Reading a minibinder's interface with a phosphohistidine phosphatase

The target is a phosphohistidine phosphatase from Polyangiaceae, possibly a single domain of the protein, and the binder is a minibinder of 65 residues.

Target sequence: MHLYVMRHGPAEDRAASGRDADRRLTPEGRDRVERVAIELHRIRGGAPLSRVLASPLARARETAEIAAPRCGAPEVEVRDELSVDADLPLALVAALARGGADALLVGHQPNVEHLVRTLVDTSGRGSPGLVLRGFTTALIVALEPDPAPRAQDRWRVVRILDPRELA

Starting binder: DRFEKYYQEAKKRLEERGVKFSPELEKDLREYLKVSLEDERNVNEKWFEIFILNFLAQFAPEYLQ

The predicted pose of the binder on its target:
Amino acid sequence: MHLYVMRHGPAEDRAASGRDADRRLTPEGRDRVERVAIELHRIRGGAPLSRVLASPLARARETAEIAAPRCGAPEVEVRDELSVDADLPLALVAALARGGADALLVGHQPNVEHLVRTLVDTSGRGSPGLVLRGFTTALIVALEPDPAPRAQDRWRVVRILDPRELA
Amino acid sequence: DRFEKYYQEAKKRLEERGVKFSPELEKDLREYLKVSLEDERNVNEKWFEIFILNFLAQFAPEYLQ
């Protein structure tokens, strides 16, 4: 199974409402999200995602709503665990792993990077050859459970889909 | 701006703890932080400090005493 951790796409500086939660993706942000989602589906060989889960904030919901159909996924699930002010969703990740779900999680910095670093041993033994050079908007980190015979629920980075590197 | 304010506050706290910053390191740190943390309204100098430490642990652990 694979877990995909995604930061929401580029968003406007200010929502019309003035509320941070209502900030929407920019037109360029929608395009970036679409390109990254198409690339994710291609890398998956056209295999549909089992689940797409998103923060309740507009920019994250919109990101997930663009990505889900491009990845053959069912309807987006909104999860408070992915919100800007939530604790790391470790219980949610554990449940997804137990269910064998190929899932996309759409959230926010700093939490998305914190989640990845918490799941992966970064003491220099994690994922050689894969380097996270900043978790830009719309970036996806692909993770899988670490197959090593250690008794810990560790993960490893398999791939980084960085929109700065896509055409 | 907010970025520069938070960066300098985090840098000062880390210097007080013995971390030394070279111009080459700071160039890489600024790029990393801009990509990772700019545009987030819930980010402050404490998050800058955490992310600097994460960068150092990953790419330049010799700067951590």
């Amino acid at each position: 199974m694979h877990l995909y951790v995604m930061r929401h796409g580029p968003a406007e500086d200010r929502a019309a409402s003035g509320r941070d939660a209502d900030r929407r993706l920019t037109p360029e942000g929608r395009d970036r999200v679409e390109r990254v989602a198409i690339e994710l589906h291609r890398i998956r060989g056209g295999a549909p995602l089992s689940r797409v889960l998103a923060s309740p904030l507009a920019r994250a919901r919109e990101t997930a709503e663009i990505a889900a159909p491009r990845c053959g996924a069912p309807e987006v699930e909104v999860r408070d665990e992915l919100s800007v002010d939530a604790d790391l969703p470790l219980a949610l990740v554990a449940a997804l792993a137990r269910g064998g779900a190929d899932a996309l999680l759409v959230g926010h910095q700093p939490n998305v990077e914190h989640l990845v670093r918490t799941l992966v041993d970064t003491s220099g033994r994690g994922s050689p050859g894969l380097v996270l050079r900043g978790f830009t908007t719309a970036l996806i980190v692909a993770l899988e459970p670490d197959p090593a015979p250690r008794a810990q629920d560790r993960w490893r980075v398999v791939r980084i889909l960085d929109p700065r590197e896509l055409a | 701006d907010r970025f520069e304010k938070y960066y300098q506050e985090a840098k000062k706290r880390l210097e007080e703890r013995g971390v030394k910053f070279s111009p080459e390191l700071e160039k890489d740190l600024r790029e990393y932080l801009k990509v990772s943390l700019e545009d987030e309204r819930n980010v402050n100098e404490k998050w800058f400090e955490i992310f600097i430490l994460n960068f150092l642990a990953q790419f330049a652990p010799e700067y951590l005493q």

The site on the target includes Arg7 on a strand, a neighbouring loop carrying His8 and Asp13, a helix running from Pro110 to Arg117, and a long loop that takes in Val131 to Thr137. The binder meets it with its second helix (Tyr32, Val35, Ser36), a connecting loop (Glu38 to Asn42) and its third helix (Trp47 to Phe59).

Nothing here has been measured: every structure and every effect on binding comes from computation. Each candidate carries a substitution in the binder and is compared with the baseline, the best design up to that point.

What do you think: does Glu38Val push the binder's affinity up or down? Prediction: neither, it seems. Binder residue 38 lies in the connecting loop and hydrogen-bonds to the target's Arg7 through its backbone, which valine can do just as well. The acidic side chain therefore looks dispensable in this pose. Small gains elsewhere, around target Leu132 and Arg133, bring no net benefit, and Glu38 stays.

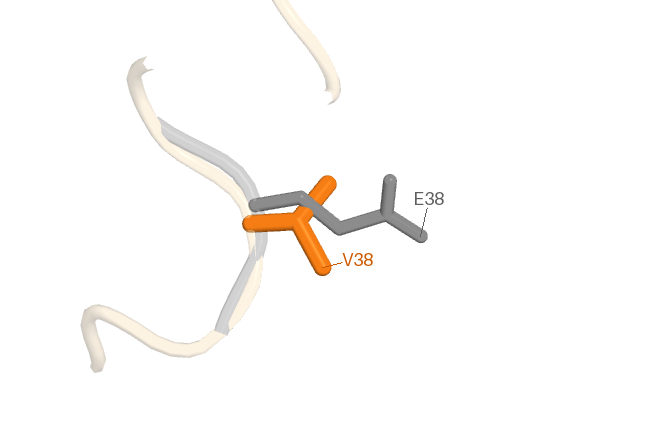
Glu38Val, with the old side chain gray and the new one orange; target residues are blue in the close-ups, though none is near enough to appear here. The close-ups each come from a single predicted structure, whose polar contacts are dashed; some don't hold up in repeat predictions, and the text doesn't count them.

Compared with the baseline, does the Tyr32His version bind better? Prediction: no, binding declines. From the second helix, tyrosine hydrogen-bonds to target Glu113 and rests against Gly134. With histidine, the model cannot place the binder reliably. The shorter side chain may be unable to span the same distance, and we keep tyrosine.

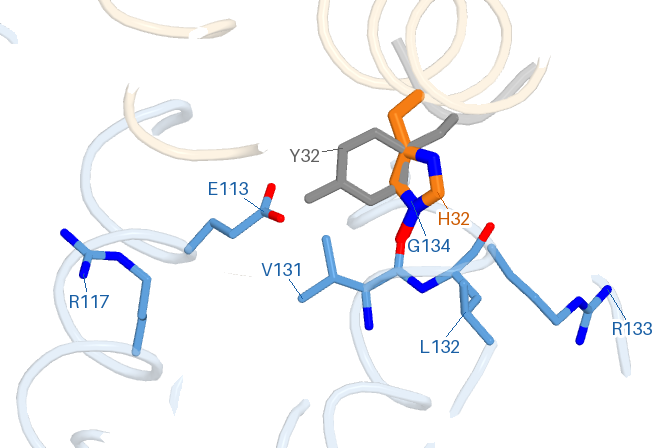
Tyr32His with target Glu113, Arg117 and Val131 to Gly134.

Choose a label for Phe51Lys: beneficial, detrimental or neutral? Prediction: strongly detrimental. Phe51, on the binder's third helix, lies against target Pro110 and Glu113. You might expect lysine to pair with that glutamate, but no dependable arrangement emerges. A long, charged chain is probably hard to accommodate against the proline ring.

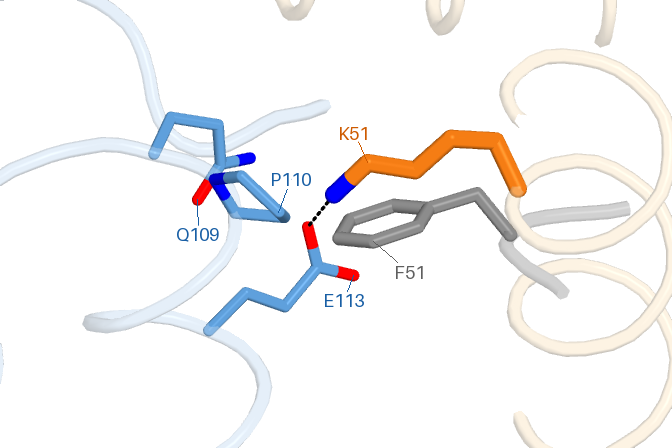
Phe51Lys beside target Gln109, Pro110 and Glu113.

Would you expect Phe51Arg to help the binder engage the target? Prediction: no, it should hinder engagement severely. Arginine offers a flat group with several hydrogen-bond donors in place of the ring that touches Pro110 and Glu113, yet the binder's position again becomes uncertain. Length, positive charge or both could be responsible. Neither basic residue is kept.

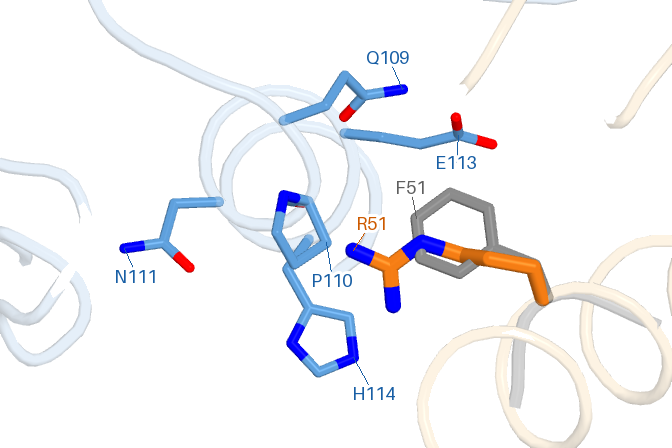
Phe51Arg laid onto the earlier design's pose, with target Gln109 to Asn111, Glu113 and His114.

Which way does Asn42Asp move affinity, up or down? Prediction: apparently neither. This loop asparagine only grazes target Val84, and aspartate makes no lasting contact with the target. A residue of similar shape seems to be tolerated at this fringe position, even with a negative charge. The baseline is unchanged.

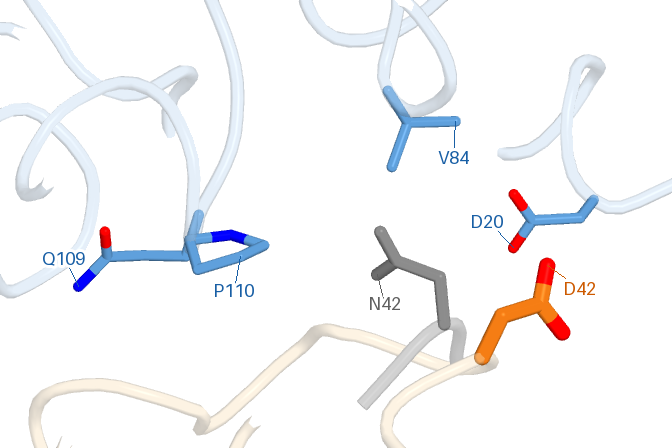
Asn42Asp with target Asp20, Val84, Gln109 and Pro110.

Can you tell me whether Phe59Trp improves on the baseline? Prediction: no, binding is on a par. On the third helix, phenylalanine covers the target's hydrophobic Val131 and Leu132. Tryptophan keeps only Val131, and the binder's Trp47 loses touch with target His114. The larger ring finds no extra partner, and we stay with phenylalanine.

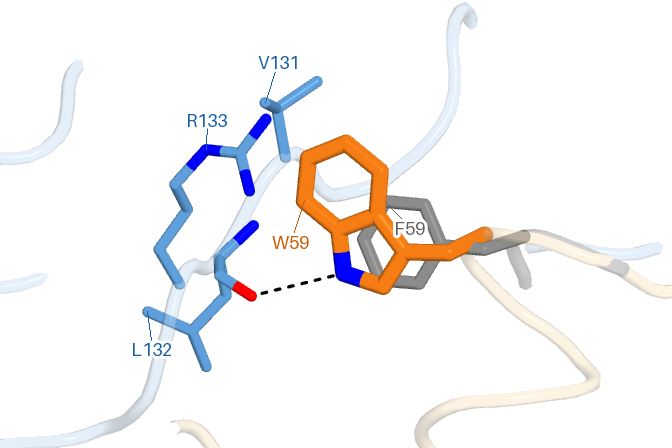
Phe59Trp against target Val131, Leu132 and Arg133.

Is Val35Ile beneficial, detrimental or neutral? Prediction: beneficial. Both residues sit on the second helix, hydrogen-bond to target Arg7 through the backbone, and nestle against Gly134 and Thr136. Since the partners are the same, the contacts alone do not explain the gain. Isoleucine's extra carbon plausibly fills the space beside the glycine more snugly. This candidate becomes the baseline.

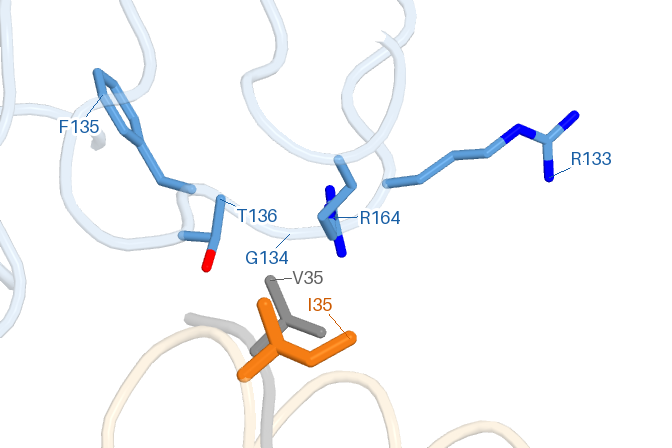
Val35Ile with target Arg133 to Thr136 and Arg164.

Should Glu40Gln help the binder take hold? Prediction: no, it should hinder it. From the connecting loop, Glu40 forms a salt bridge with target Arg7, hydrogen-bonds to His8 and leans on Gln109. Glutamine has nearly the same shape but no charge, and leaves the binder without a trustworthy placement. That points to the negative charge as important in this pose, so Glu40 remains.

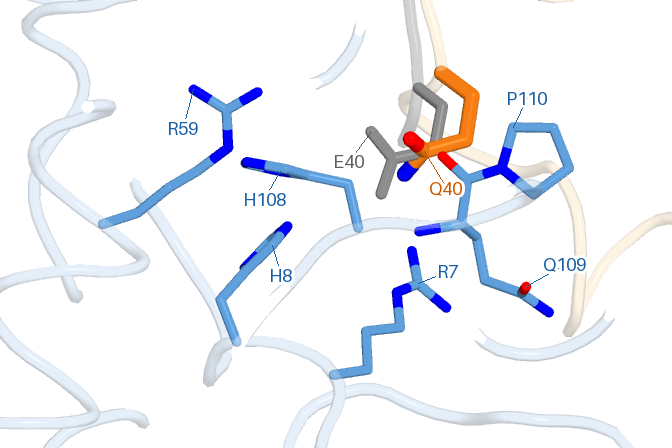
Glu40Gln among target Arg7, His8, Arg59 and His108 to Pro110.

And Arg41His: does affinity go up or down? Prediction: up. The loop arginine hydrogen-bonds to the backbone of target Asp13 and forms a salt bridge with Asp20, but it also brings its positive charge close to Arg23. Histidine gives up those bonds and settles against Arg23, while binder Gln58 picks up contact with target Pro128. Relief from repulsion may outweigh the lost bonds. His41 joins Ile35 in the baseline.

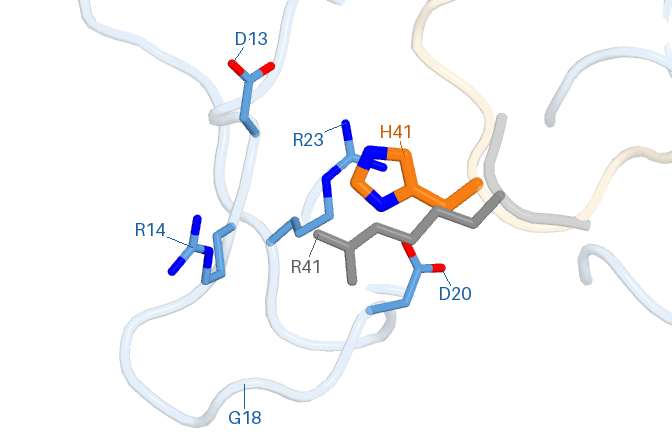
Arg41His near target Asp13, Arg14, Asp20 and Arg23.

Set against this baseline, does Ser36Thr bind better? Prediction: no, it binds less well. Here the second-helix serine hydrogen-bonds to target Arg7 through its backbone. Threonine loses that bond but forms others with Gln109, Glu113 and the backbone of Phe135, and touches Gly134; binder Phe51 meanwhile parts from Gln109. More contacts need not mean a better design. The added methyl may crowd a tight spot, and serine stays.

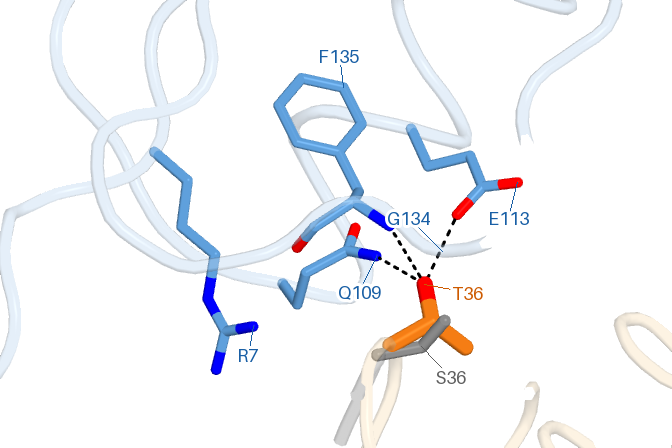
Ser36Thr with target Arg7, Gln109, Glu113, Gly134 and Phe135.

Which label fits Asn42Ile: beneficial, detrimental or neutral? Prediction: detrimental. Asn42 now rests against target Val84, seemingly a natural partner for isoleucine, but the new side chain holds no steady contact, and binder Gln58 leaves target Pro128. Aspartate also lacked contact and cost nothing earlier, so perhaps a branched hydrophobic residue suits the binder's own loop poorly. We retain asparagine.

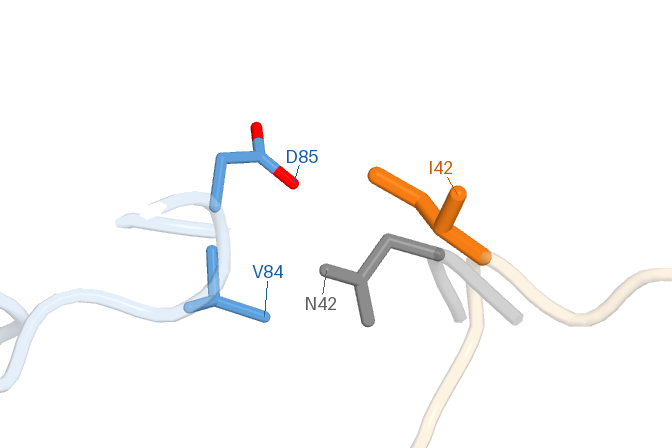
Asn42Ile beside target Val84 and Asp85.

Would you expect Phe51Trp to aid engagement? Prediction: no, it should hinder it greatly. In this baseline the phenylalanine lies across target Gln109, Pro110 and Glu113. Tryptophan is aromatic and uncharged, yet the model finds no convincing way to seat the binder. Taken with lysine and arginine, this suggests limited room for long or bulky side chains. The candidate is set aside.

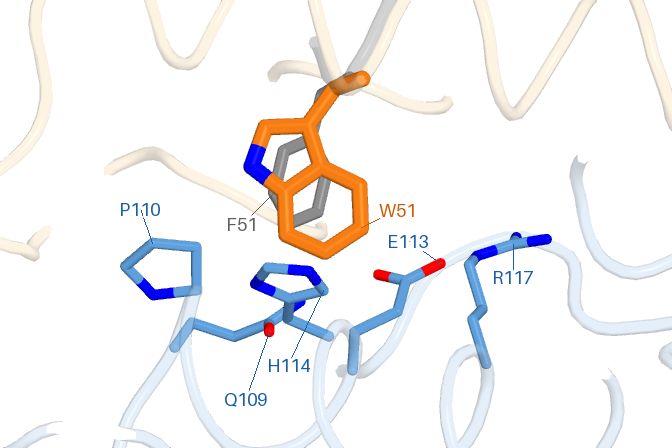
Phe51Trp facing target Gln109, Pro110, Glu113, His114 and Arg117.

In your view, does Ile35Thr raise or lower affinity? Prediction: it lowers it. Threonine keeps the backbone bond to target Arg7 and the contacts with Gly134 and Thr136. New hydrogen bonds appear elsewhere, from binder Tyr32, Ser36 and Glu38, but Gln58 lets go of target Arg117 and Pro128. With valine also behind isoleucine, position 35 appears to reward hydrophobic volume. Ile35 stays.

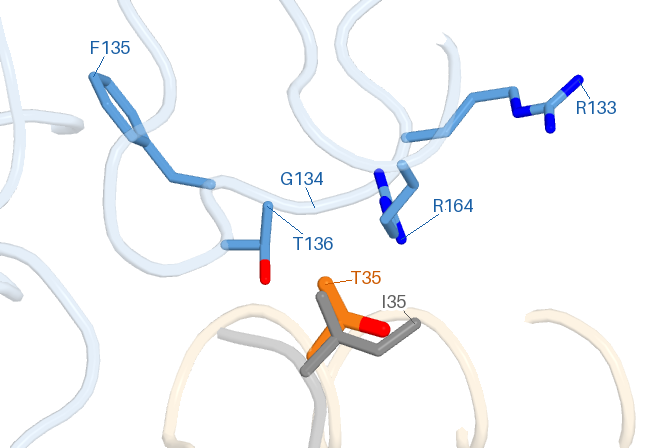
Ile35Thr next to target Arg133 to Thr136 and Arg164.

Does His41Lys give better binding than the baseline? Prediction: no, the two are about level. Lysine leaves target Arg23 and merely brushes Asp13 and Asp20. Binder Asn42 gains a hydrogen bond to the backbone of target Val84, while Asp39 and Glu40 lose theirs to target Arg23 and His8. Since lysine is positive too, arginine's drawback probably lay in where it placed its charge, or in its bulk. We keep His41.

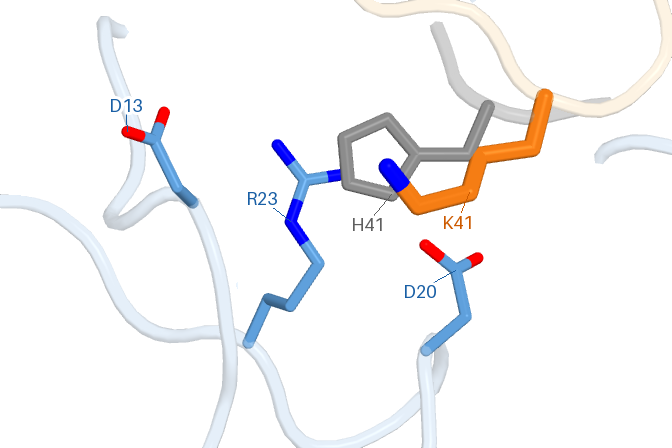
His41Lys with target Asp13, Asp20 and Arg23.

With Ile35 and His41 in place, is Phe59Trp beneficial, detrimental or neutral? Prediction: strongly detrimental. Phenylalanine now spans target Val131, Leu132 and Arg133, and tryptophan again drops Leu132. Binder Tyr32 also loses target Arg133, and Gln58 loses Pro128. These losses do not fully explain why a once neutral substitution costs so much, but they warn us that an outcome depends on the rest of the design. Phe59 remains.

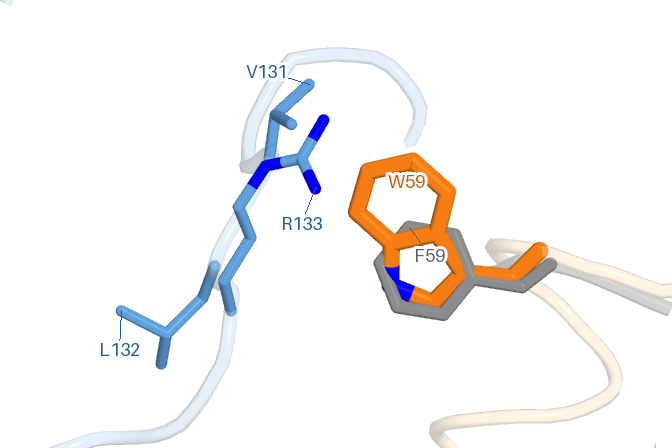
Phe59Trp alongside target Val131 to Arg133.

Do you expect Glu40Leu to help the binder engage? Prediction: no, it should be a major hindrance. Leucine can offer neither the salt bridge to target Arg7 nor the hydrogen bond to His8, and the binder's placement becomes unreliable. Following the glutamine result, this suggests that a hydrophobic group is a still poorer match for such a polar, basic spot. Glutamate is kept.

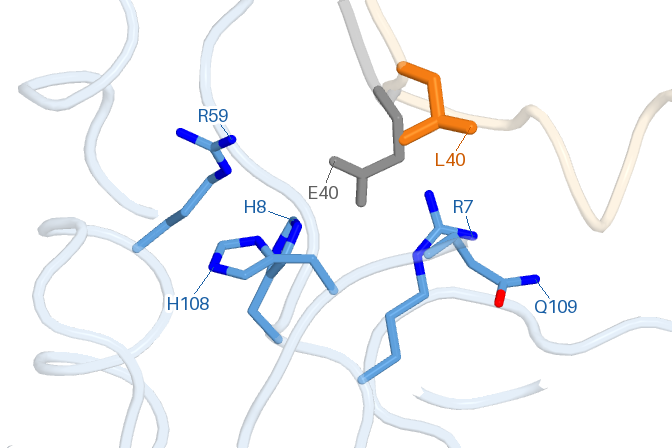
Glu40Leu among target Arg7, His8, Arg59, His108 and Gln109.

Does Ser36Met send affinity up or down? Prediction: down. Methionine trades the backbone bond to target Arg7 for contact with Gln109 and Pro110, and the binder shifts. Its Glu38 gains bonds to target Arg7 and Thr136, but Glu40 loses His8, and Tyr32 leaves Arg133 and Gly134 to lean on Glu113. Both larger replacements thus fall behind serine, consistent with a cramped position. The baseline stands.

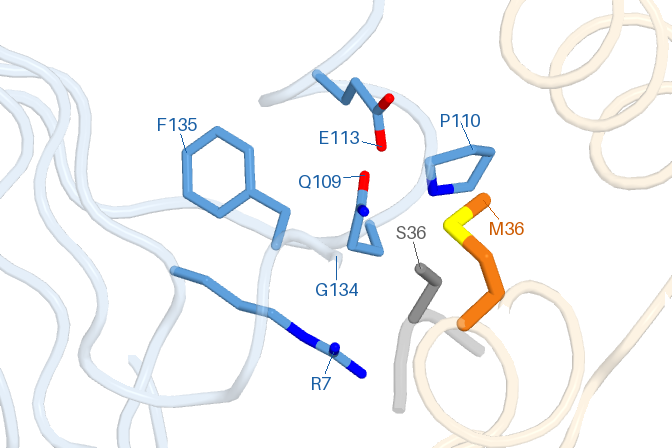
Ser36Met with target Arg7, Gln109, Pro110, Glu113, Gly134 and Phe135.

Compared with the baseline, does the Phe51Asn version bind better? Prediction: yes, binding improves greatly. Where phenylalanine touched target Gln109, Pro110 and Glu113, asparagine touches only Pro110, and the binder moves into a new pose. Its Glu38 gains a hydrogen bond to target Thr136, and Asp39 meets Ala11 and bonds to its backbone. In exchange, Glu40 gives up the Arg7 salt bridge and Tyr32 leaves Arg133 and Gly134. Since lysine, arginine and tryptophan all fared badly, a reasonable inference is that a short side chain lets the binder seat itself better. Asn51 is carried forward.

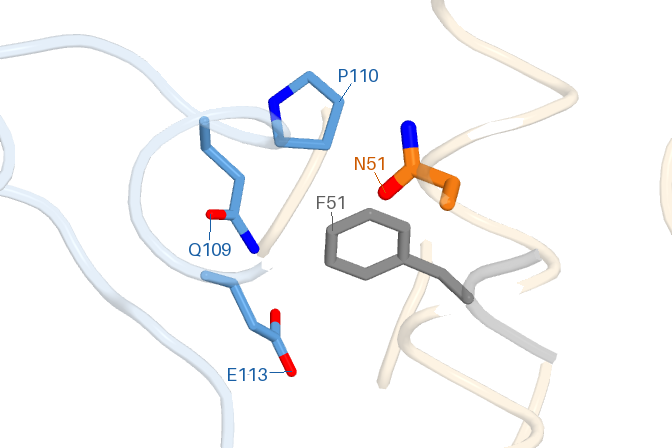
Phe51Asn beside target Gln109, Pro110 and Glu113.

The best design overall is therefore Val35Ile + Arg41His + Phe51Asn. It is predicted to bind far better than the starting binder, and its interface is modelled with confidence.

Final binder: DRFEKYYQEAKKRLEERGVKFSPELEKDLREYLKISLEDEHNVNEKWFEINILNFLAQFAPEYLQ

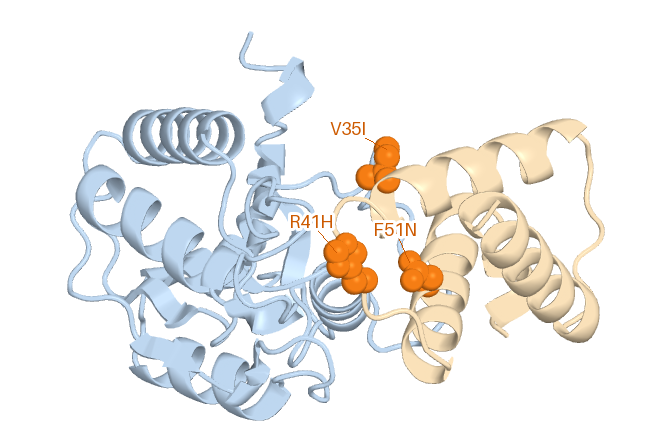
The whole final complex, with the target pale blue, the binder pale orange and the side chains that differ from the start as orange spheres.

So what does this target want from a binder? Around its Arg7, the predictions favor backbone hydrogen bonds from binder positions 35, 36 and 38, with an acidic side chain nearby. Glu40 supplies that charge in the earlier pose, where neutral replacements are costly. In the final pose Glu38 makes the salt bridge and also bonds to target Thr136 and Thr137, so its earlier tolerance of valine may no longer hold.

On the second helix, they favor Tyr32 reaching target Glu113, hydrophobic Ile35 against Gly134 to Thr136, and a small serine at 36. In the loop, histidine or lysine suits position 41 better than arginine, and asparagine or aspartate is preferable to isoleucine at 42.

On the third helix, they favor a short asparagine at 51, facing target Pro110. In the final model binder Trp47, Ile50 and Asn54 share the surface from Pro110 to Arg117, Lys46 pairs with target Asp87, and Gln58 bonds to Arg117 and the Leu132 backbone, though none of these was varied. The things to avoid are long or bulky side chains at 51, enlarging 36, shortening 32, a polar residue at 35 and tryptophan at 59.